# Fitting a nanobody to the helical face of an anti-sigma factor antagonist

This site mixes aliphatic and aromatic side chains with lysines, an arginine and an aspartate. A binder has to cover the greasy parts without burying polar groups that then lack a partner. The target is an anti-sigma factor antagonist from Tindallia, possibly just one domain of it, and the binder is a 120-residue nanobody.

Target: MNYEIQNGVLTFKFQYNPTASNINEFLKYMYQIIDTKEIYDEVVMDFSEVQYVDSTGITFLIGIYRYLSKMKKSFRIINARKEIVDLFEIVNMTNLFQVNY

Starting nanobody: QVQLQESGGGLVQAGGSLRLSCAASGSIYFLILMGWYRQAPGKQRELVAHSTIGGKTKYADSVKGRFTISRDNAKNTVYLQMNSLKPEDTAVYYCNADDWGRFGALEDYWGQGTQVTVSS

Modelled complex:
Amino acid sequence: MNYEIQNGVLTFKFQYNPTASNINEFLKYMYQIIDTKEIYDEVVMDFSEVQYVDSTGITFLIGIYRYLSKMKKSFRIINARKEIVDLFEIVNMTNLFQVNY
Amino acid sequence: QVQLQESGGGLVQAGGSLRLSCAASGSIYFLILMGWYRQAPGKQRELVAHSTIGGKTKYADSVKGRFTISRDNAKNTVYLQMNSLKPEDTAVYYCNADDWGRFGALEDYWGQGTQVTVSS
């Protein structure tokens, strides 16, 4: 997983699908970056390489959104496949944060 | 799954000090945030202070310079040192904690509250 900070936006690029099999590998890493970096107002997750998200991945993304909200930071997903955007609409995640193609 | 045990509340005269403690126990995985909220009679619950596991802190403007949050990660315990207390600090103080569970679920926990009363 790579990250960059540009123009007040912290962007994570997922190189693996966010699923039950791999969430624990990067949860503490992502949290450490979110908590220690100071010059950003928004977190963006780039899903350009993500093909599949399971229910654990959904729960993780909701958790990230809720945590960032307590820290007064915004959250959105970009470059998501149609199937993933459709899934997020079905589970009402798009009411919480933006999910873009 | 996570229990929060508060202590240290009580009655104190204006200008005095109190120290609140809150210990978390139970099935803790990654306790990312601990802090204190308060609710005065007839008012909404408000954030007083919080501390991340990495030591980043935030304070309400009304308590800056008077209150200090600190955290002992080895004991899963958060403290609130309250100095220069004013009658407007009178409230029930609630411990709050977020634990990031093993499977990505962020769980929010609350203590039962401890009364702080500041007399003029």
């Amino acid at each position: 997983m790579n990250y960059e900070i540009q123009n007040g936006v912290l962007t994570f690029k997922f190189q693996y699908n966010p699923t039950a099999s791999n969430i624990n590998e990067f949860l503490k890493y992502m949290y450490q970056i979110i908590d220690t970096k100071e010059i950003y107002d928004e977190v963006v997750m780039d899903f350009s390489e993500v093909q599949y998200v399971d229910s654990t991945g959904i729960t993780f993304l909701i958790g990230i959104y809720r945590y960032l909200s307590k820290m007064k930071k915004s959250f959105r997903i970009i470059n998501a496949r149609k199937e993933i955007v459709d899934l997020f609409e079905i589970v009402n995640m798009t009411n919480l944060f933006q999910v873009n193609y | 799954q996570v229990q929060l045990q508060e202590s240290g509340g009580g009655l104190v005269q204006a200008g005095g000090s109190l120290r609140l403690s809150c210990a978390a126990s139970g099935s803790i995985y990654f306790l990312i945030l601990m802090g204190w909220y308060r609710q005065a009679p007839g008012k909404q619950r408000e954030l007083v202070a919080h501390s991340t596991i990495g030591g980043k802190t935030k304070y309400a403007d009304s308590v800056k310079g008077r209150f200090t949050i600190s955290r002992d990660n080895a004991k899963n315990t958060v403290y609130l040192q309250m100095n220069s207390l004013k009658p407007e600090d009178t409230a029930v103080y609630y411990c709050n904690a977020d634990d990031w569970g093993r499977f990505g679920a962020l769980e929010d926990y609350w203590g039962q509250g401890t009364q702080v009363t500041v007399s003029s």

Every structure here, and every gain, loss or tie, is computed rather than measured. Numbering is sequential along each chain, with no antibody scheme. Each mutant is built on and compared with the incumbent, the best design so far. Residues belong to the nanobody unless labelled as the target's.

## T52→L + I53→L + D108→Q

In CDR2, T52 hydrogen-bonds to target D35 and I53 lies against target Y31. In CDR3, D108 forms a salt bridge with target K70. Predicted affinity is far lower, and the mutant has no reliable pose. Two polar partnerships are removed at once, so either could be responsible, as could the reshaped residue 53.

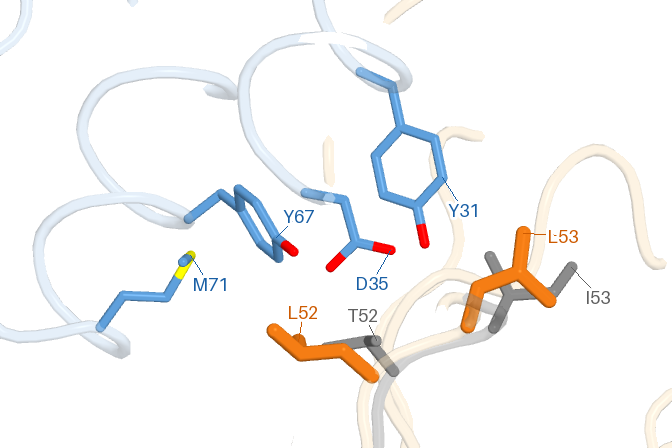
T52→L and I53→L near target Y31, D35, Y67 and M71, with old side chains gray, new ones orange and target residues blue. Each close-up shows one of several predicted models, with close polar atoms joined by dashes; only those that persist from model to model count as bonds in the text.

## F103→G

F103 in CDR3 only grazes target N24 and T56. The modelled interaction is essentially unchanged. Glycine stays just as marginally involved, which suggests the ring contributes little. The incumbent keeps F103.

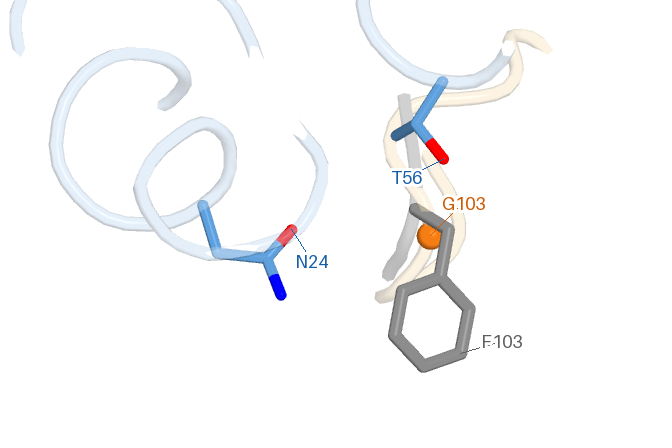
F103→G beside target N24 and T56.

## T52→I

This mutation alone changes the threonine that bonds to target D35. It is computed to be strongly unfavorable, with no dependable placement of the nanobody. Isoleucine keeps the β-branch but trades the hydroxyl for a larger hydrocarbon group, probably leaving the carboxylate crowded and short of a donor.

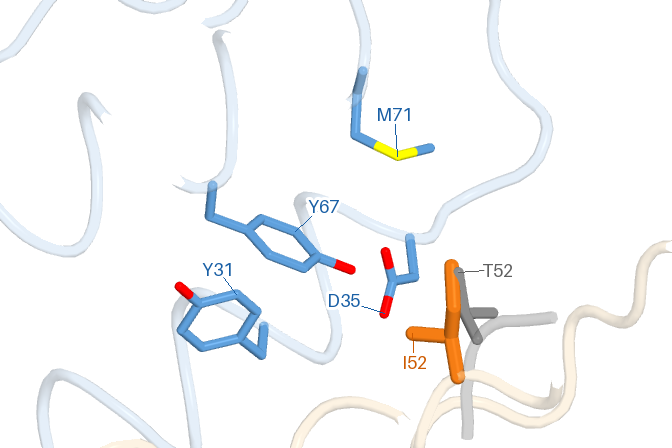
T52→I with target Y31, D35, Y67 and M71.

## I32→V + G101→D + R102→S

I32 in CDR1 rests on target Y31 and Y67. In CDR3, G101 brushes target L27, and R102 makes a backbone hydrogen bond to target N24. This mutant ranks higher and becomes the incumbent.

V32 keeps both tyrosine contacts and adds a backbone hydrogen bond to target Y31. S102 preserves the bond to target N24, while D101 has no lasting contact. The shorter valine may let CDR1 settle closer, though the three mutations share the credit.

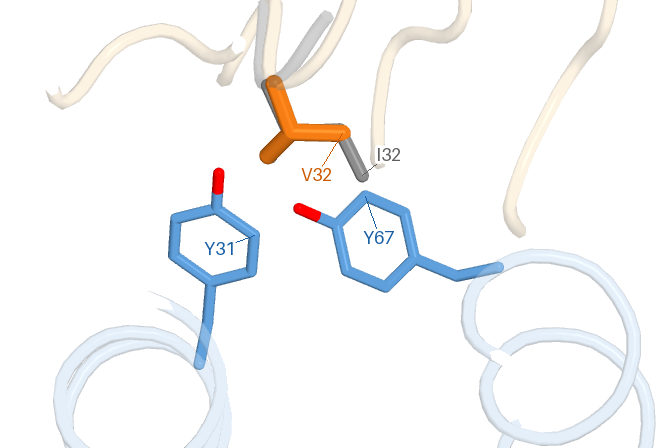
I32→V against target Y31 and Y67.

## K58→Y

K58 in CDR2 sits near target K72, a pairing of like charges. Predicted affinity stays about level. Tyrosine removes that pairing but hardly reaches the target lysine, and F30 loses contact with target K28. The repulsion may simply be weak at this edge of the site. K58 stays.

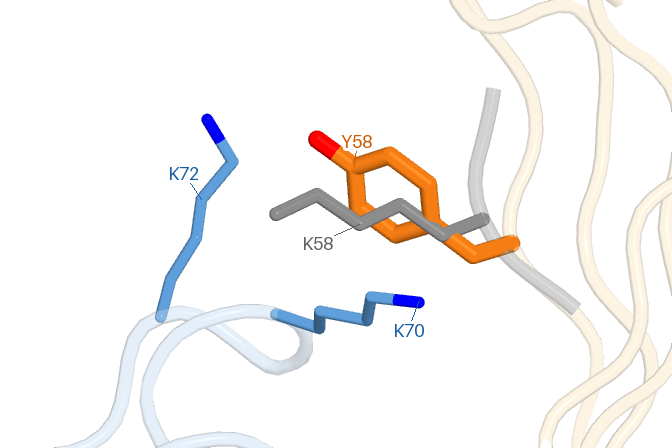
K58→Y near target K70 and K72.

## W100→F + E107→D

W100 in CDR3 covers a hydrophobic patch made of target L27, F60, G63 and I64, whereas E107 has no persistent partner. The modelled interaction gets stronger, and both mutations are carried forward.

F100 gives up target F60 but holds the rest, and F30 now reaches target L27. D107 remains away from the target. A smaller ring plausibly seats the neighboring loop better, although its effect is not isolated.

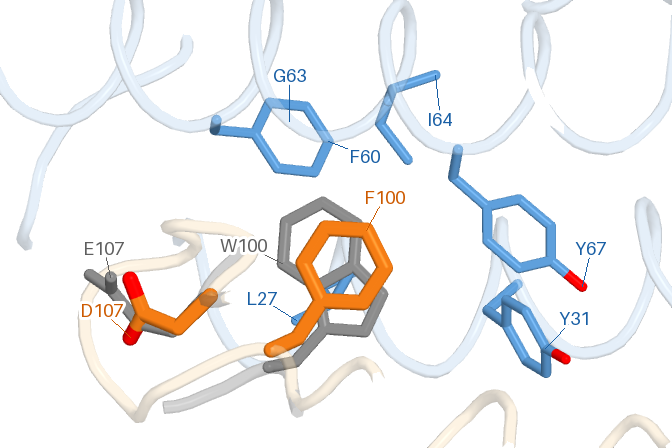
W100→F and E107→D, with target L27, Y31, F60, G63, I64 and Y67.

## T52→L + K56→R + K58→Q

Within CDR2, T52 bonds to target D35, K56 bonds to the backbone of target D35 and K37, and K58 lies near target K72. The combination is expected to reduce affinity sharply.

L52 presses on target D35 and M71 without a hydrogen bond. R56 keeps the bond to target D35 and leans on target E38, while Q58 skims target M71. Some new contacts appear elsewhere, but V32 loses its backbone bond and I53 its packing, both with target Y31. The missing hydroxyl at 52 is again a likely contributor.

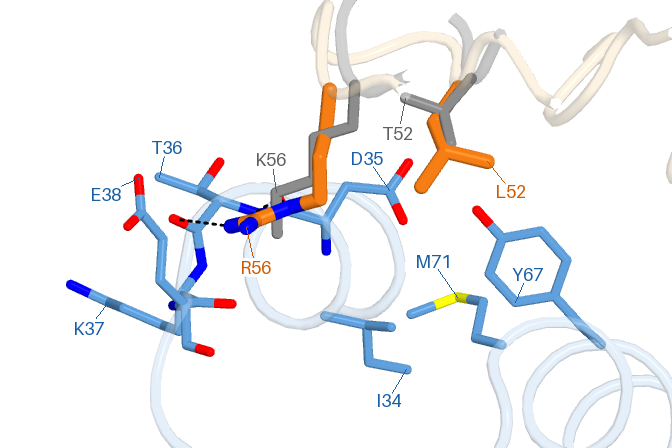
K56→R and T52→L along target I34 to E38, with target Y67 and M71.

## Y29→L + G104→H + L106→F

Y29 in CDR1 lies on target N24 and K28. In CDR3, G104 hovers near target I23, N24, L27, T59 and F60, while L106 packs against target G63, R66 and Y67 and makes a backbone bond to that arginine. The mutant ranks far lower and yields no trustworthy pose. Two new rings may overcrowd CDR3 against the helices, but the change at 29 cannot be excluded.

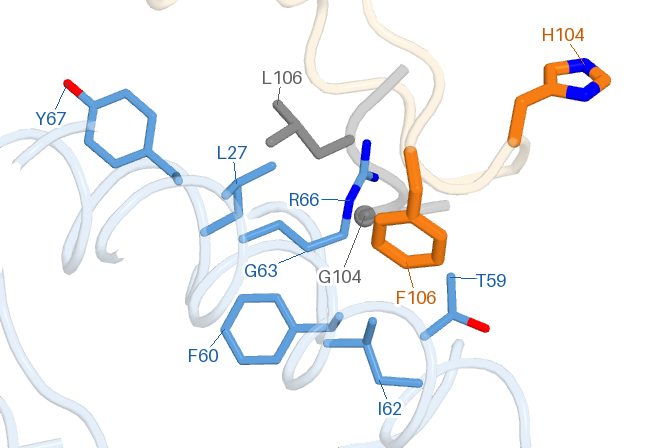
L106→F and G104→H overlaid on the earlier pose, with target L27, T59, F60, I62, G63, R66 and Y67.

## L33→R + I53→R + G104→D

L33 in CDR1 touches target M71, I53 touches target Y31, and G104 makes only glancing contacts. Predicted affinity is lower.

R33 brings a positive charge next to target K70, a plausible penalty. R53 keeps its packing and adds a backbone bond to target Y31. D104 meets target I23 and L27 and bonds to target N24, but S102 loses its own bond there, and Y29 and F30 each shed a contact. An acid wedged beside aliphatic side chains may also carry a cost.

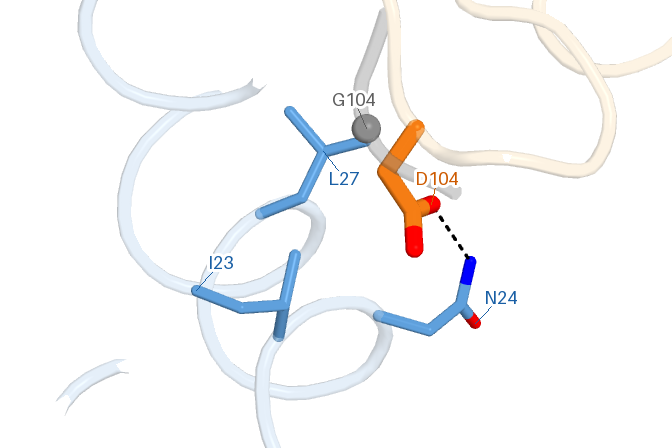
G104→D beside target I23, N24 and L27.

## F30→L + K58→N + L106→N

F30 in CDR1 spans target L27, K28 and Y31. K58 neighbors target K72, and L106 sits on target G63, R66 and Y67. The set is computed to be highly unfavorable, and its pose is uncertain. Putting a polar amide where leucine packs is one reasonable suspect, though this mutant cannot separate the three changes.

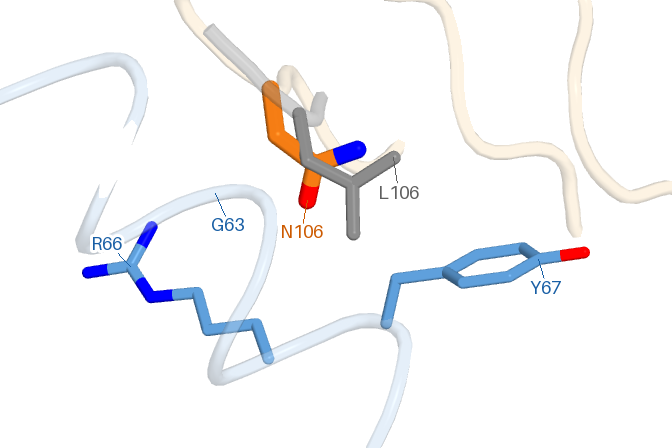
L106→N with target G63, R66 and Y67.

## T52→I + N96→G + F103→I

T52 supplies its bond to target D35, while in CDR3 N96 barely reaches target K70 and F103 skirts target I23, N24 and T56. The modelled interaction gets much weaker, with no convincing pose. T52→I does similar damage alone, so this says little about the other two mutations.

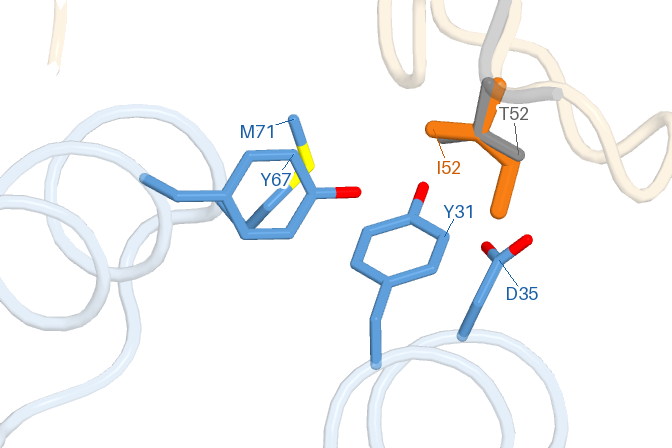
T52→I overlaid on the earlier pose, with target Y31, D35, Y67 and M71.

## F30→L

Here the only change is to the ring lying across target L27, K28 and Y31. Predicted affinity is higher, making this the new incumbent.

L30 retains target L27 and Y31. I53 gains a backbone bond to target Y31, while S102 loses its bond to target N24. Leucine seems to supply enough hydrophobic surface while letting the loops adjust. The earlier triple's collapse therefore probably comes from its other mutations.

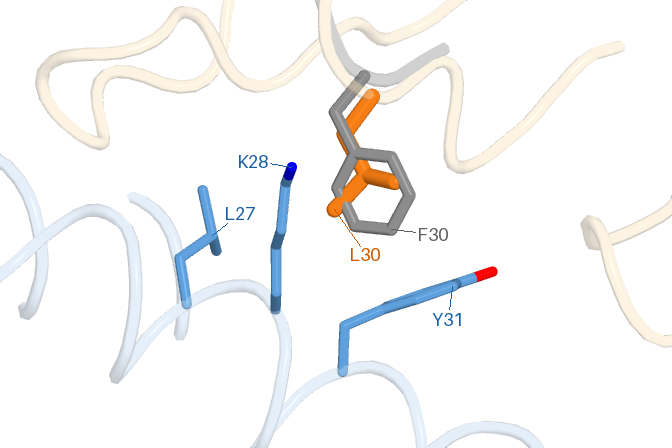
F30→L over target L27, K28 and Y31.

## A105→Y

A105 in CDR3 lightly touches target T59. The mutation is expected to reduce affinity. Tyrosine does pack against that threonine, so the contacts offer no explanation for the decline, and A105 stays.

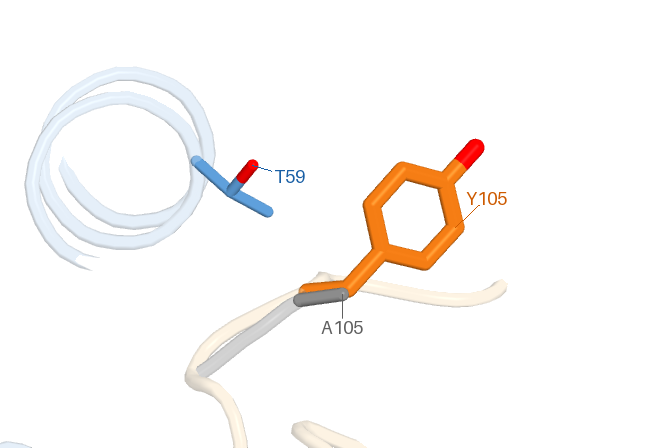
A105→Y next to target T59.

## Y29→N + I53→R + G54→S

Y29 bonds to target N24 and packs on it and on target K28. I53 has packing and a backbone bond with target Y31, and G54 in CDR2 makes a backbone bond to target D35. The trio is computed to be favorable, and all three enter the incumbent.

N29 keeps the bond to target N24 without a ring, and R53 preserves both interactions with target Y31. S54 adds hydrogen bonds to the side chain and backbone of target D35. Another small hydroxyl beside that aspartate is an appealing explanation, but it is not tested alone.

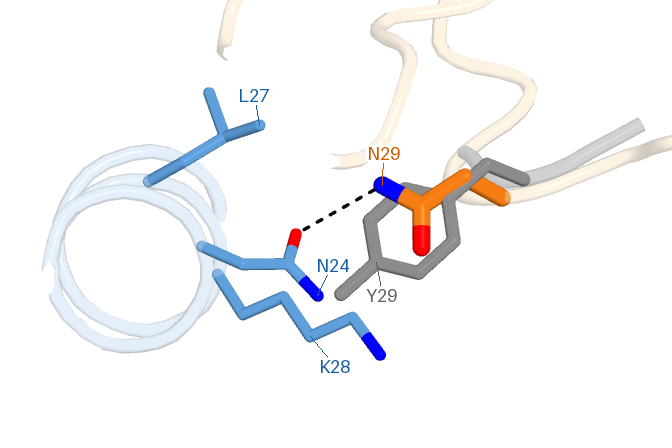
Y29→N near target N24, L27 and K28.

## L30→F + K58→T + D108→P

L30 now contacts target L27, K28 and Y31. K58 is still near target K72, and D108 only grazes target K70. This mutant ranks lower.

F30 holds only target Y31, and neither T58 nor P108 engages the target. N29 loses its bond to target N24, and L106 its backbone bond to target R66. That agrees with a preference for leucine at 30, although proline could also distort CDR3.

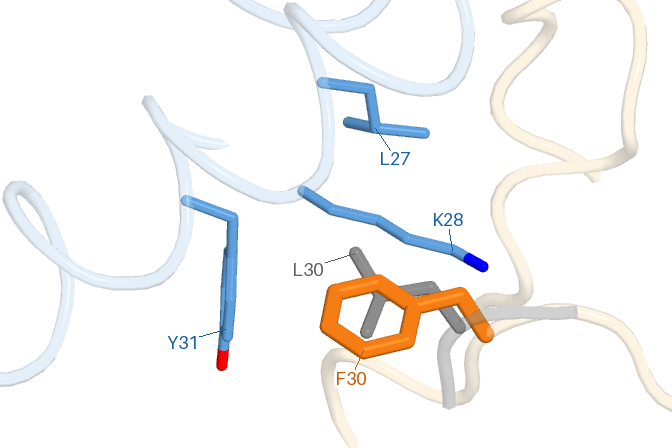
L30→F with target L27, K28 and Y31.

## T52→H + G104→V + L106→W

The originals are the threonine bonded to target D35, the glycine close to target L27 and F60, and the leucine on target G63, R66 and Y67. Predicted affinity is much lower, and no pose is credible. All three replacements are larger, so crowding is plausible. Histidine can donate a hydrogen bond, but perhaps not from where threonine does.

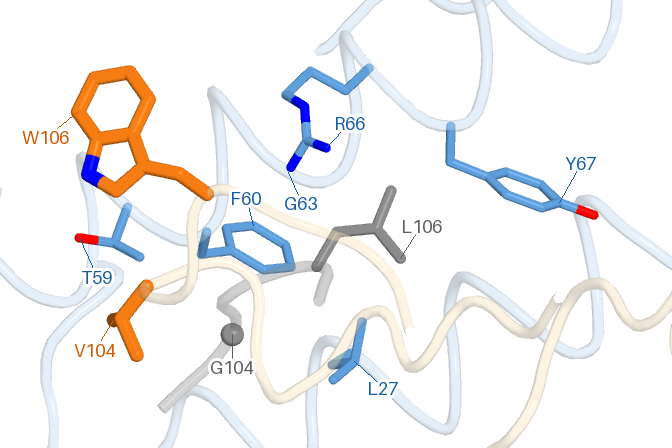
L106→W and G104→V overlaid on the earlier pose, with target L27, T59, F60, G63, R66 and Y67.

## T52→L + R53→Y + D101→W

T52 bonds to target D35, R53 engages target Y31, and D101 just brushes target N24 and L27. The mutant ranks far below the incumbent and cannot be placed reliably. Like every replacement of T52, it fares very poorly, which masks whatever the two aromatics do.

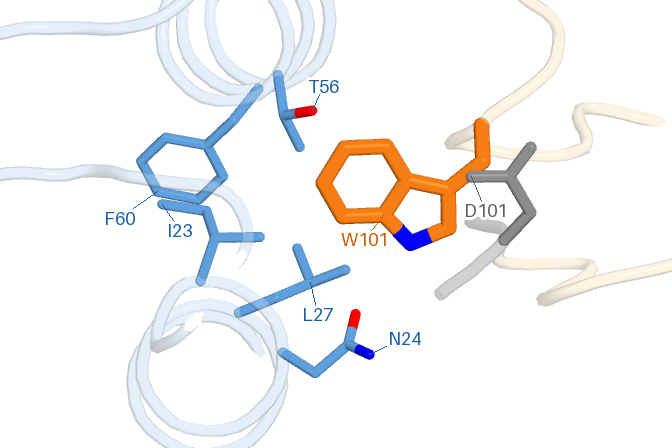
D101→W near target I23, N24, L27, T56 and F60.

## V32→F

V32 nestles against target Y31 and Y67, with a backbone bond to the former. The modelled interaction gets far weaker. Phenylalanine keeps all of this and even reaches target L27, so no lost contact accounts for the drop. The ring may be too large to fit without strain.

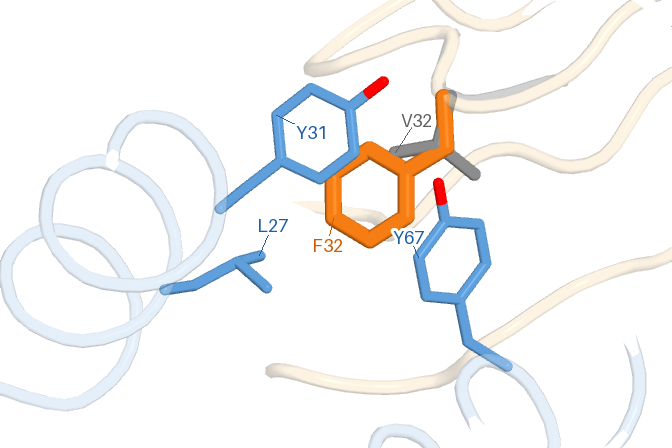
V32→F among target L27, Y31 and Y67.

## N29→W + V32→L

N29 bonds to target N24, and V32 occupies its place by target Y31 and Y67. The pair is expected to reduce affinity greatly.

W29 packs on target N24 and L27 but makes no hydrogen bond. L32 touches both tyrosines, yet its backbone bond disappears, as do those of R53 to target Y31 and the hydrogen bond from T52 to target D35. L33 shifts from target M71 to K70. Added bulk in CDR1 probably pushes CDR2 out of position.

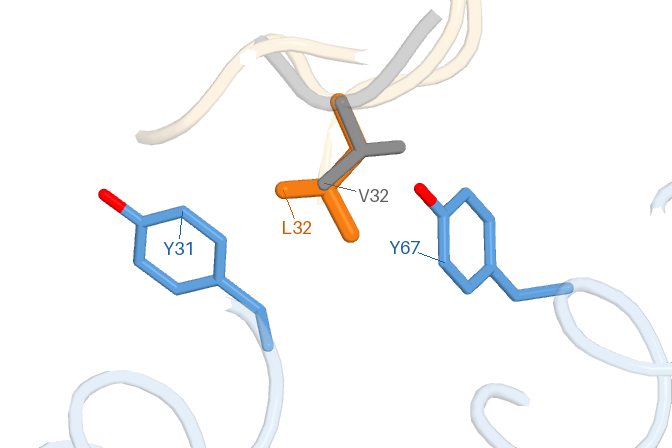
V32→L against target Y31 and Y67.

## The resulting design

The best design carries Y29→N + F30→L + I32→V + I53→R + G54→S + W100→F + G101→D + R102→S + E107→D. Its predicted affinity is far higher than that of the starting nanobody, and its interface is modelled with confidence.

Final nanobody: QVQLQESGGGLVQAGGSLRLSCAASGSINLLVLMGWYRQAPGKQRELVAHSTRSGKTKYADSVKGRFTISRDNAKNTVYLQMNSLKPEDTAVYYCNADDFDSFGALDDYWGQGTQVTVSS

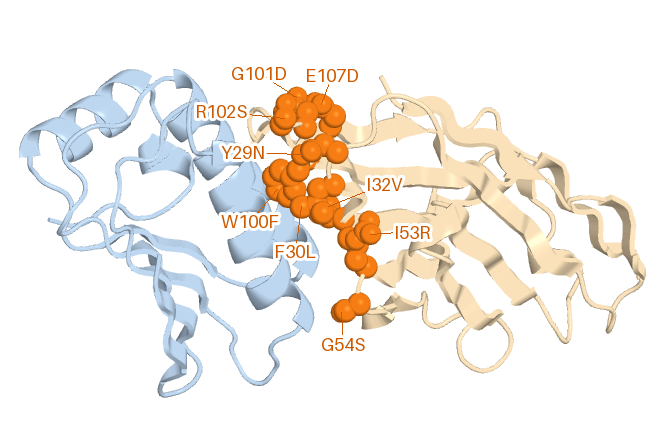
The final complex, with the target pale blue, the nanobody pale orange and the mutated side chains as orange spheres.

## What this target wants

The predictions favor moderately sized hydrophobic side chains over the target's nonpolar center. L30 covers target L27 and Y31, V32 meets target Y31 and Y67, and F100 lies on target L27, G63, I64 and Y67. L33 on target M71 and L106 on target G63, R66 and Y67 complete the packing.

Around that center, they favor well-placed polar groups. Target D35 takes hydrogen bonds from T52, S54 and, through its backbone, K56. N29 pairs with target N24, and D98 with target K70. Backbone bonds from V32 and R53 to target Y31, and from L106 to target R66, help tie the loops down.

The clearest things to avoid are replacing T52 with something larger and enlarging V32. Changes at G104 or L106, and a positive charge at 33, also look risky, although they appear only in combinations. Single changes at 58 and 103 make little computed difference. Throughout, extra contact from a bigger side chain is a poor guide to predicted affinity.